Engineer: The target is a phosphoesterase from the PVC group: MASSGAALWRDGSPGTSQNRFSDFPDFGIARARRRGESGPMKVGILSDTHNHLRETRKALDALVQNGAQHLVHCGDVGEDVVDLISATCLEHGIEAHIAIGNCDRRPGEEAGFSPQPPKIVRAHAPAFVLAGKTCLAMHGDRPHPLGQALASGTFDYVFTGHTHAPADEHVGSTRLLNPGSAARSRLGPPSVALLDLATDEVAWLLL

The starting nanobody is: QVQLQESGGGLVQAGGSLRLSCAASGNTYNLVVMGWYRQAPGKEREFVAAITVDGRARYADSVKGRFTISRDNAKNTVYLQMNSLKPEDTAVYYCASVGQGYWGQGTQVTVSS

Predicted starting complex, target first:
Amino acid sequence: MASSGAALWRDGSPGTSQNRFSDFPDFGIARARRRGESGPMKVGILSDTHNHLRETRKALDALVQNGAQHLVHCGDVGEDVVDLISATCLEHGIEAHIAIGNCDRRPGEEAGFSPQPPKIVRAHAPAFVLAGKTCLAMHGDRPHPLGQALASGTFDYVFTGHTHAPADEHVGSTRLLNPGSAARSRLGPPSVALLDLATDEVAWLLL
Amino acid sequence: QVQLQESGGGLVQAGGSLRLSCAASGNTYNLVVMGWYRQAPGKEREFVAAITVDGRARYADSVKGRFTISRDNAKNTVYLQMNSLKPEDTAVYYCASVGQGYWGQGTQVTVSS
């Protein structure tokens, strides 16, 4: 039955010099997933692409060229852009979380989109852990869930979109980030954000 | 879709203890932060406690030291251990996925003096 668990057993290299080859035979799994030994996690954050394929490809190329190891899309994506993100993730061996925005909504929204394209987790407000940081992505068009998340003080990062304007705020212990629109910025050129989870530094990439 | 089901409410005398449970079902894979809220009659729903998937907990000042939130990720269940209960803890207690819009139906806790 290990068939569906194939990813769990992919790193066969020995561990650190203290315990690498005497304790752990090269099995393929434990070392690929060692805590504290993953390199810096850079997260590419984009939003409000509204199915603009050319602008989105430019945005994704910028994020990947600058080292994004994971992608977060904060909603109003467009169905053709979902496929573009999936293809980009497959090409570069990365994964993406996509929030559902107000322009993406359909009846039965709580069920999400099924089937999901490869490498994509798409939900109204996906929550996840990257490099030990708790993250929530949401579009931000619904003020009550955003307020609930910020008031709890339990997310390290909340990523939003909707306004088409970049923002970086600290609300208690939570950092609230909006990358702007990768296609149609409200206040200047299109933009995306690159977050380094090891340093908590954000770089805005103007497109 | 996620469904949340609370249990464990009831009537207890002041100074007593009660343990609430919240079982999650459905697409539970992204329930990263779970929490408890409460609402007394005629009052706004208020935050009680929240816990991250890796066990970091936060509490409202009014319950610190008396309440403990915990979770069992294998069972997709969140617990609220309530000790040293006071009449002002009387409320309907709700389980929630923080920021994600999923709420349970609520369970009544009544603390008699």

Analyst: Every structure and effect discussed here comes from a computed prediction of the interface, not from measurement.

Engineer: Numbering sequentially along each chain, what do the nanobody substitutions Val32→Ile in CDR1, Arg56→Leu in CDR2 and Gly99→Met in CDR3 do together?

Analyst: The candidate ranks lower, so the starting design remains the parent. Neither has a reliable placement on the target, leaving no contacts to explain the difference.

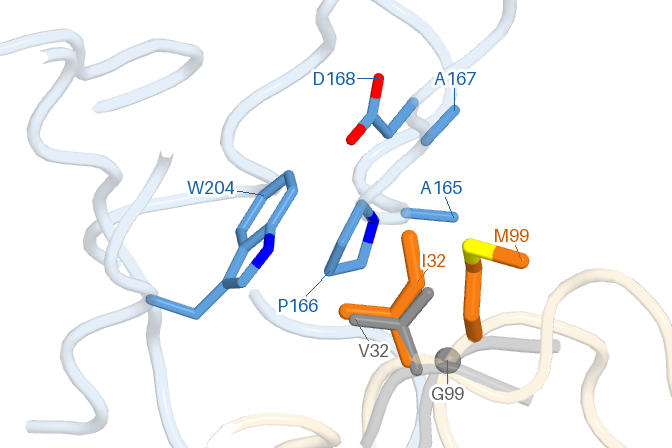
Gly99→Met and Val32→Ile near target Ala165, Pro166 and Trp204, with the old binder overlaid on the new pose, old side chains gray, new ones orange and target residues blue. Only one of the repeated predictions is pictured each time, with dashes for its possible hydrogen bonds; the text counts only contacts that most of the models share.

Engineer: What about Gly101→Asp in CDR3?

Analyst: It is predicted to boost binding greatly and becomes the parent. A definite pose emerges, with Asp101 forming a salt bridge to target Arg142 and resting against Pro145. Glycine offers no charge, so the new carboxylate plausibly anchors the loop.

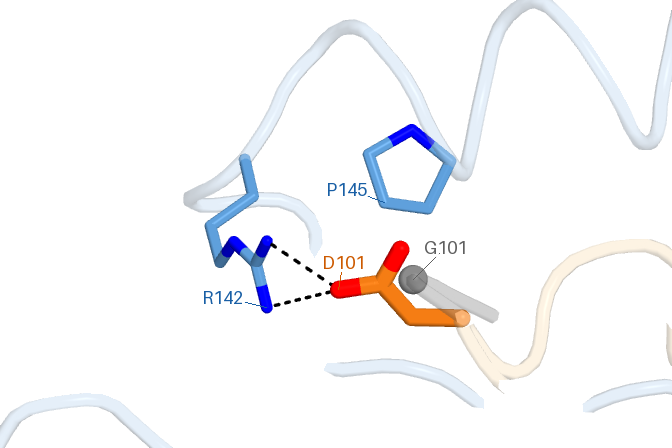
Gly101→Asp with target Arg142 and Pro145.

Engineer: And Asp101→Tyr at that same position?

Analyst: The modelled interface deteriorates sharply, and Asp101 stays. The pose becomes uncertain again. Tyrosine is bulky and neutral and cannot replace the salt bridge to target Arg142, which suggests that charge matters more here than added surface.

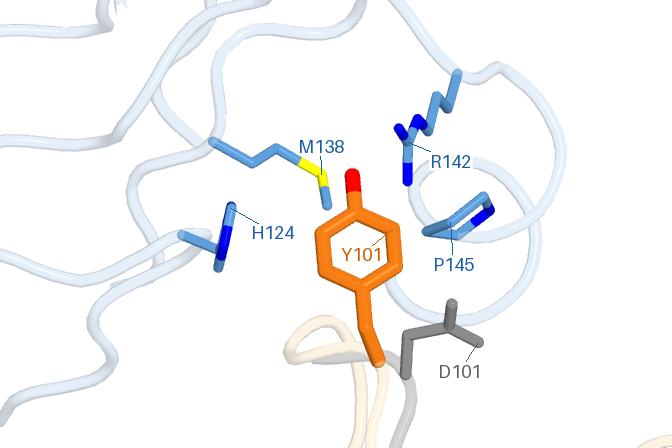
Asp101→Tyr with target His124, Met138, Arg142 and Pro145.

Engineer: How does Arg56→Lys fare in CDR2?

Analyst: This candidate is expected to be a much weaker binder. Arg56 hydrogen-bonds to target Thr134 and forms a salt bridge with Asp156, whereas lysine bonds only to the backbone of Gly132. Lysine keeps the charge but lacks arginine's broad, branched tip, so charge alone apparently does not preserve this arrangement.

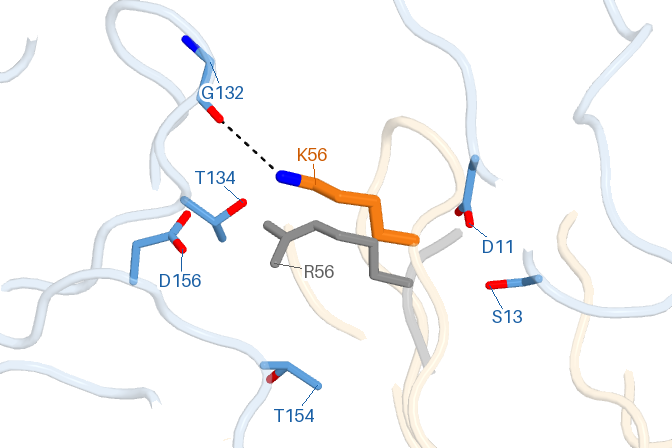
Arg56→Lys with target Gly132, Thr134 and Asp156.

Engineer: What happens with Gly99→Arg in CDR3?

Analyst: It is predicted to destabilize the complex severely, leaving no dependable pose. Gly99 grazes target Ala125, Leu136, Met138, Pro145 and Ala149. A long, charged side chain probably has no room in those nonpolar surroundings.

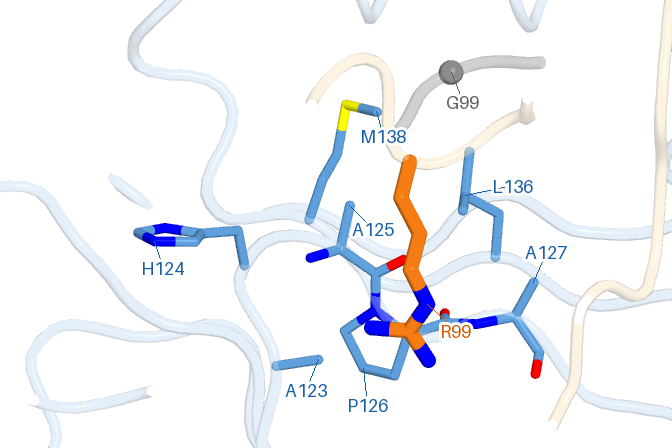
Gly99→Arg overlaid on the parent's pose, with target Ala125, Leu136 and Met138.

Engineer: Suppose Asn30→Ile in CDR1 joins Val53→Leu and Asp54→Val in CDR2.

Analyst: That candidate ranks far lower. Asn30 brushes target Ala123, Pro126 and Ala127, while Ile30 reaches only Ala127. Leu53 loses valine's light touch on target Val129, though Val54 gains packing against target Phe27. The nanobody's Arg56 also loses its hydrogen bond to Thr134. The losses may outweigh the gain, but no single substitution can be blamed.

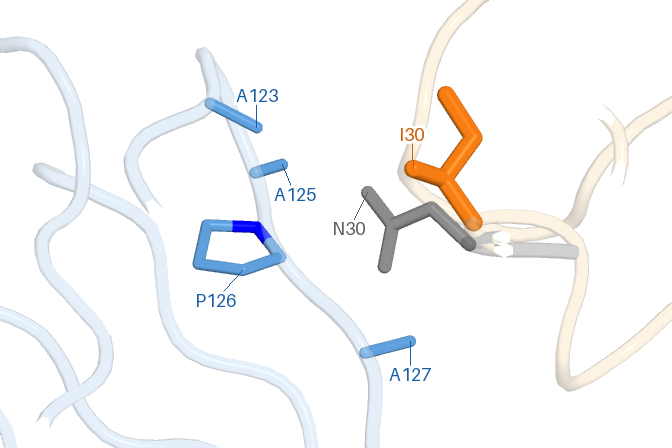
Asn30→Ile with target Ala123, Pro126 and Ala127.

Engineer: And Tyr29→Glu and Asn30→Ser in CDR1, with Val53→Ile in CDR2?

Analyst: The modelled interface improves, and all three enter the parent. Position 29 has no stable target contact before or after, Ser30 keeps only a faint touch on target Ala127, and Ile53 skims Val129 as valine does. The pose shifts, but these contacts do not explain the gain or single out a cause.

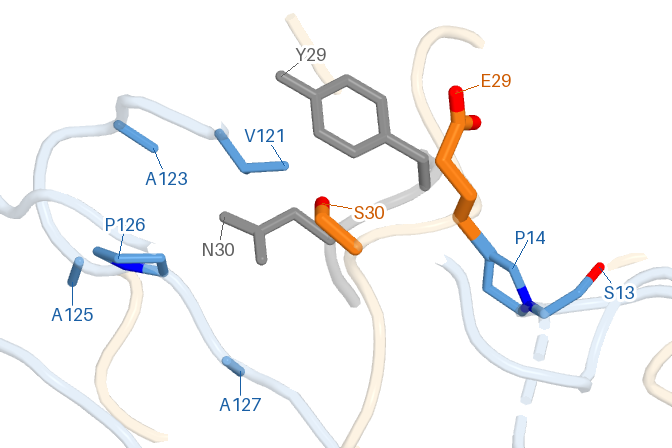
Asn30→Ser and Tyr29→Glu with target Ala123, Pro126 and Ala127.

Engineer: What does Ala50→Arg do in CDR2?

Analyst: It is predicted to diminish binding greatly. Ala50 just reaches Thr154 in a target loop, and with arginine the placement is unreliable. The gap probably suits a methyl group better than a large, charged side chain.

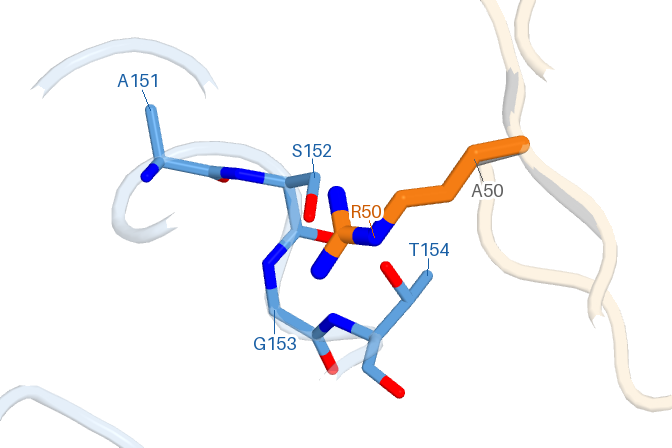
Ala50→Arg overlaid on the parent's pose, with target Ser152, Gly153 and Thr154.

Engineer: How about Val33→Leu in CDR1?

Analyst: The candidate ranks much lower and has no settled pose. Val33 sits against target Thr154 and Phe155. Leucine is also hydrophobic, but it is longer and branches farther from the backbone, so it may disrupt a snug fit.

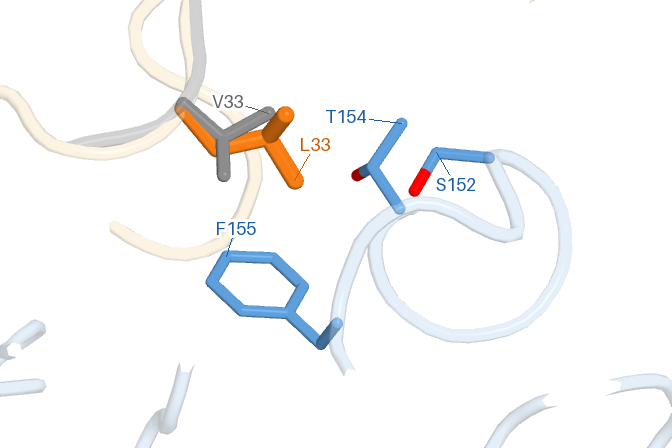
Val33→Leu overlaid on the parent's pose, with target Thr154 and Phe155.

Engineer: Take Asp54→Tyr and Arg58→Glu in CDR2, plus Val98→Ala in CDR3.

Analyst: Together they are predicted to destabilize the complex greatly, and the pose is left in doubt. Asp54 has no lasting contact to lose. Arg58, however, lies against target Gly153 and Thr154 and hydrogen-bonds to the Gly153 backbone, while Val98 packs against Phe155. Glutamate cannot donate that bond and alanine offers less surface. Either could matter, as could tyrosine's bulk.

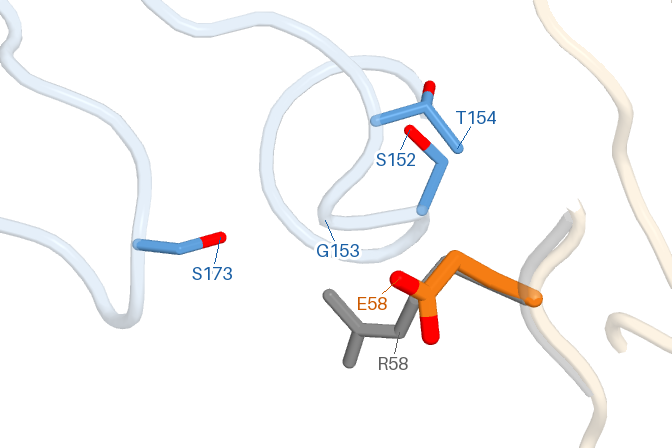
Arg58→Glu overlaid on the parent's pose, with target Gly153 and Thr154.

Engineer: What is the effect of Gly99→Leu?

Analyst: A far weaker binder is expected, with no trustworthy pose. Leucine should suit the nonpolar target residues around Gly99, such as Leu136 and Ala149, yet it fares as arginine does. That points to limited space, or a backbone shape that needs glycine.

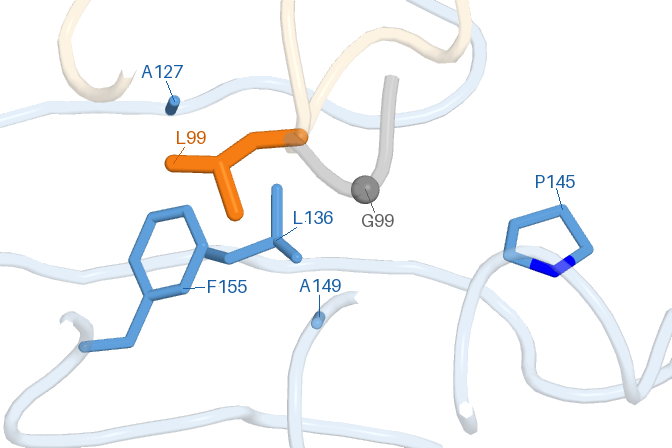
Gly99→Leu overlaid on the parent's pose, with target Leu136, Pro145 and Ala149.

Engineer: And Arg58→Ser with Val98→Ile and Gly99→Asp?

Analyst: The modelled interface deteriorates severely and loses its defined placement. Serine is probably too short for Arg58's contacts with target Gly153 and Thr154, isoleucine adds bulk beside Phe155, and aspartate puts a charge in Gly99's nonpolar surroundings. Their effects cannot be separated.

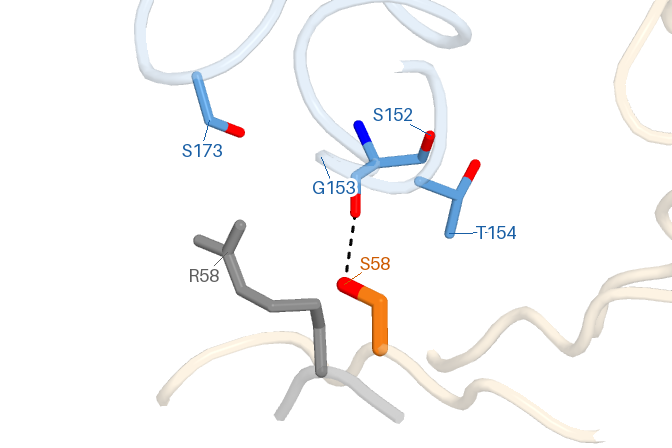
Arg58→Ser with target Ser152, Gly153 and Thr154.

Engineer: What comes of Ile53→Thr, Asp54→Glu and Arg56→Asp, all in CDR2?

Analyst: The candidate ranks far below the parent, with an uncertain pose. Threonine makes the light contact with target Val129 more polar, and Glu54 lengthens an acid that has no regular partner. Asp56 replaces the salt bridge partner of target Asp156 with a like charge. Repulsion is plausible, but this combination does not isolate it.

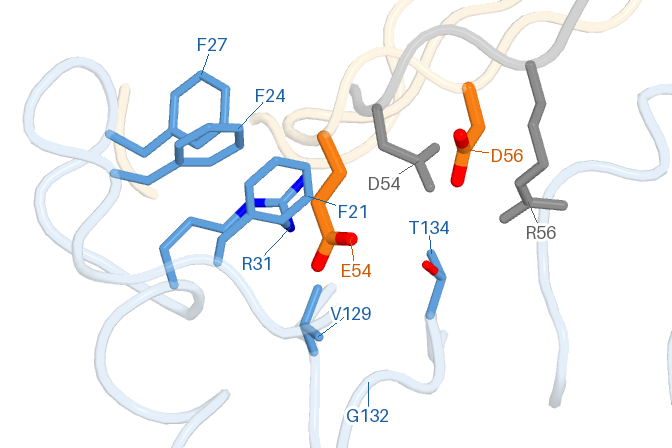
Arg56→Asp and Asp54→Glu with target Val129, Gly132 and Thr134.

Engineer: How does Gln100→Leu fare in CDR3?

Analyst: It is predicted to diminish binding sharply, and no clear pose remains. Gln100 hydrogen-bonds to the backbone of Ala125 in a target loop. Leucine's side chain cannot form hydrogen bonds, so the likely cost is that polar link.

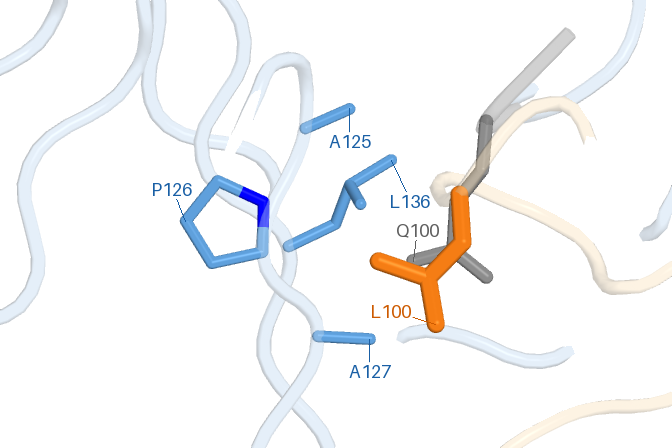
Gln100→Leu with target Ala125, Pro126 and Ala127.

Engineer: What about Asp54→Leu alone?

Analyst: It is predicted to stabilize the complex and is carried into the parent. Aspartate makes no consistent contact, whereas leucine packs against target Val129, on a strand, and Gly132, in the adjoining loop, as the pose shifts. Trading an unpaired charge for nonpolar contact probably helps. The valine and tyrosine candidates carry other substitutions, so they say little about this position itself.

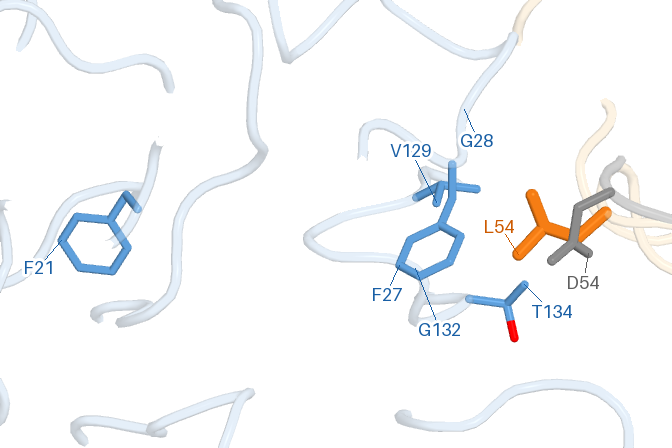
Asp54→Leu with target Val129 and Gly132.

Engineer: And Arg56→Ser on this parent?

Analyst: The ranking is essentially unchanged, so Arg56 stays. Serine gives up both the hydrogen bond to target Thr134 and the salt bridge to Asp156, and the pose shifts. The contacts do not explain why that costs so little. The arginine appears dispensable in this parent, so the lysine result on an earlier one may reflect more than lost bonds.

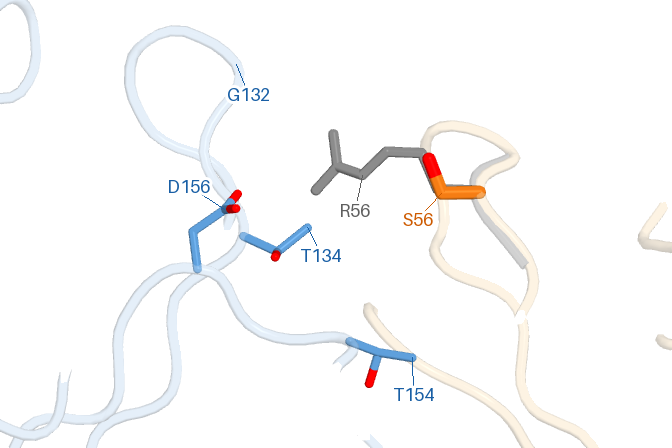
Arg56→Ser with target Thr134 and Asp156.

Engineer: What does Val33→Leu do now that Leu54 is present?

Analyst: It is again expected to be a much weaker binder, without a reliable pose. Val33 still nestles against target Thr154 and Phe155, and the same result in two parents supports a tight limit on shape there.

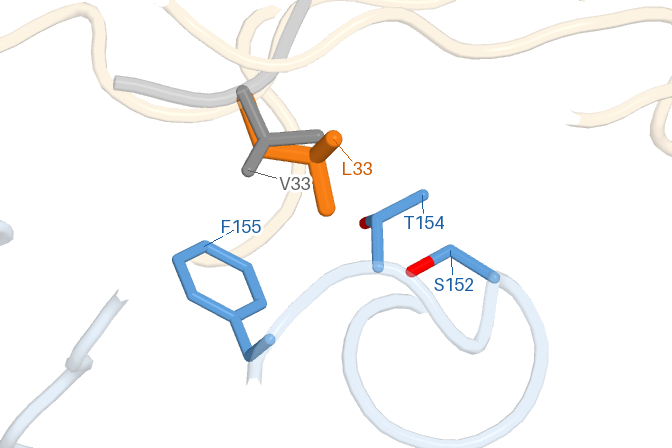
Val33→Leu overlaid on the parent's pose, with target Ser152, Thr154 and Phe155.

Engineer: Which design comes out best overall?

Analyst: The one carrying Tyr29→Glu, Asn30→Ser, Val53→Ile, Asp54→Leu and Gly101→Asp. It ranks far above the start and has a confidently predicted interface. Its sequence is: QVQLQESGGGLVQAGGSLRLSCAASGNTESLVVMGWYRQAPGKEREFVAAITILGRARYADSVKGRFTISRDNAKNTVYLQMNSLKPEDTAVYYCASVGQDYWGQGTQVTVSS

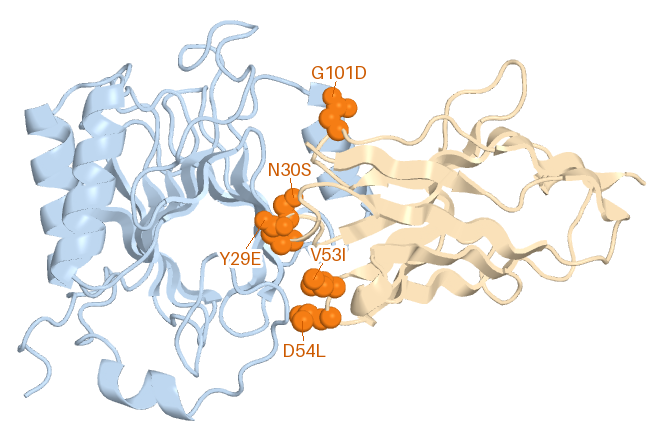
The whole final complex, with the target pale blue, the binder pale orange and side chains that differ from the start as orange spheres.

Engineer: What does this target want from a binder?

Analyst: In CDR3, the predictions favor an acid at 101 for target Arg142, glutamine at 100 for the Ala125 backbone, and glycine at 99, whose backbone hydrogen-bonds to Gln148 in the final model. They favor compact valine at 33 against target Thr154 and Phe155, small alanine at 50, and leucine at 54 against Val129 and Gly132.

Other nanobody residues contribute contacts but are not tested alone. Val98 packs against target Gln148 and Phe155, and Val32 against Ala127, Phe128 and Thr134. Thr52 meets Thr134 and Thr154, while framework Tyr37 and Phe47 meet the helix at Gln148 and Ser152, respectively. Arg58 lies along Gly153 and Thr154, now bonding to the Ser152 backbone.

Position 56 can pair with target Asp156 through arginine, though serine does about as well alongside Leu54. The predictions argue against lysine there, against added bulk at 33, 50 or 99, and against exchanging the polar groups at 100 and 101 for hydrophobic bulk.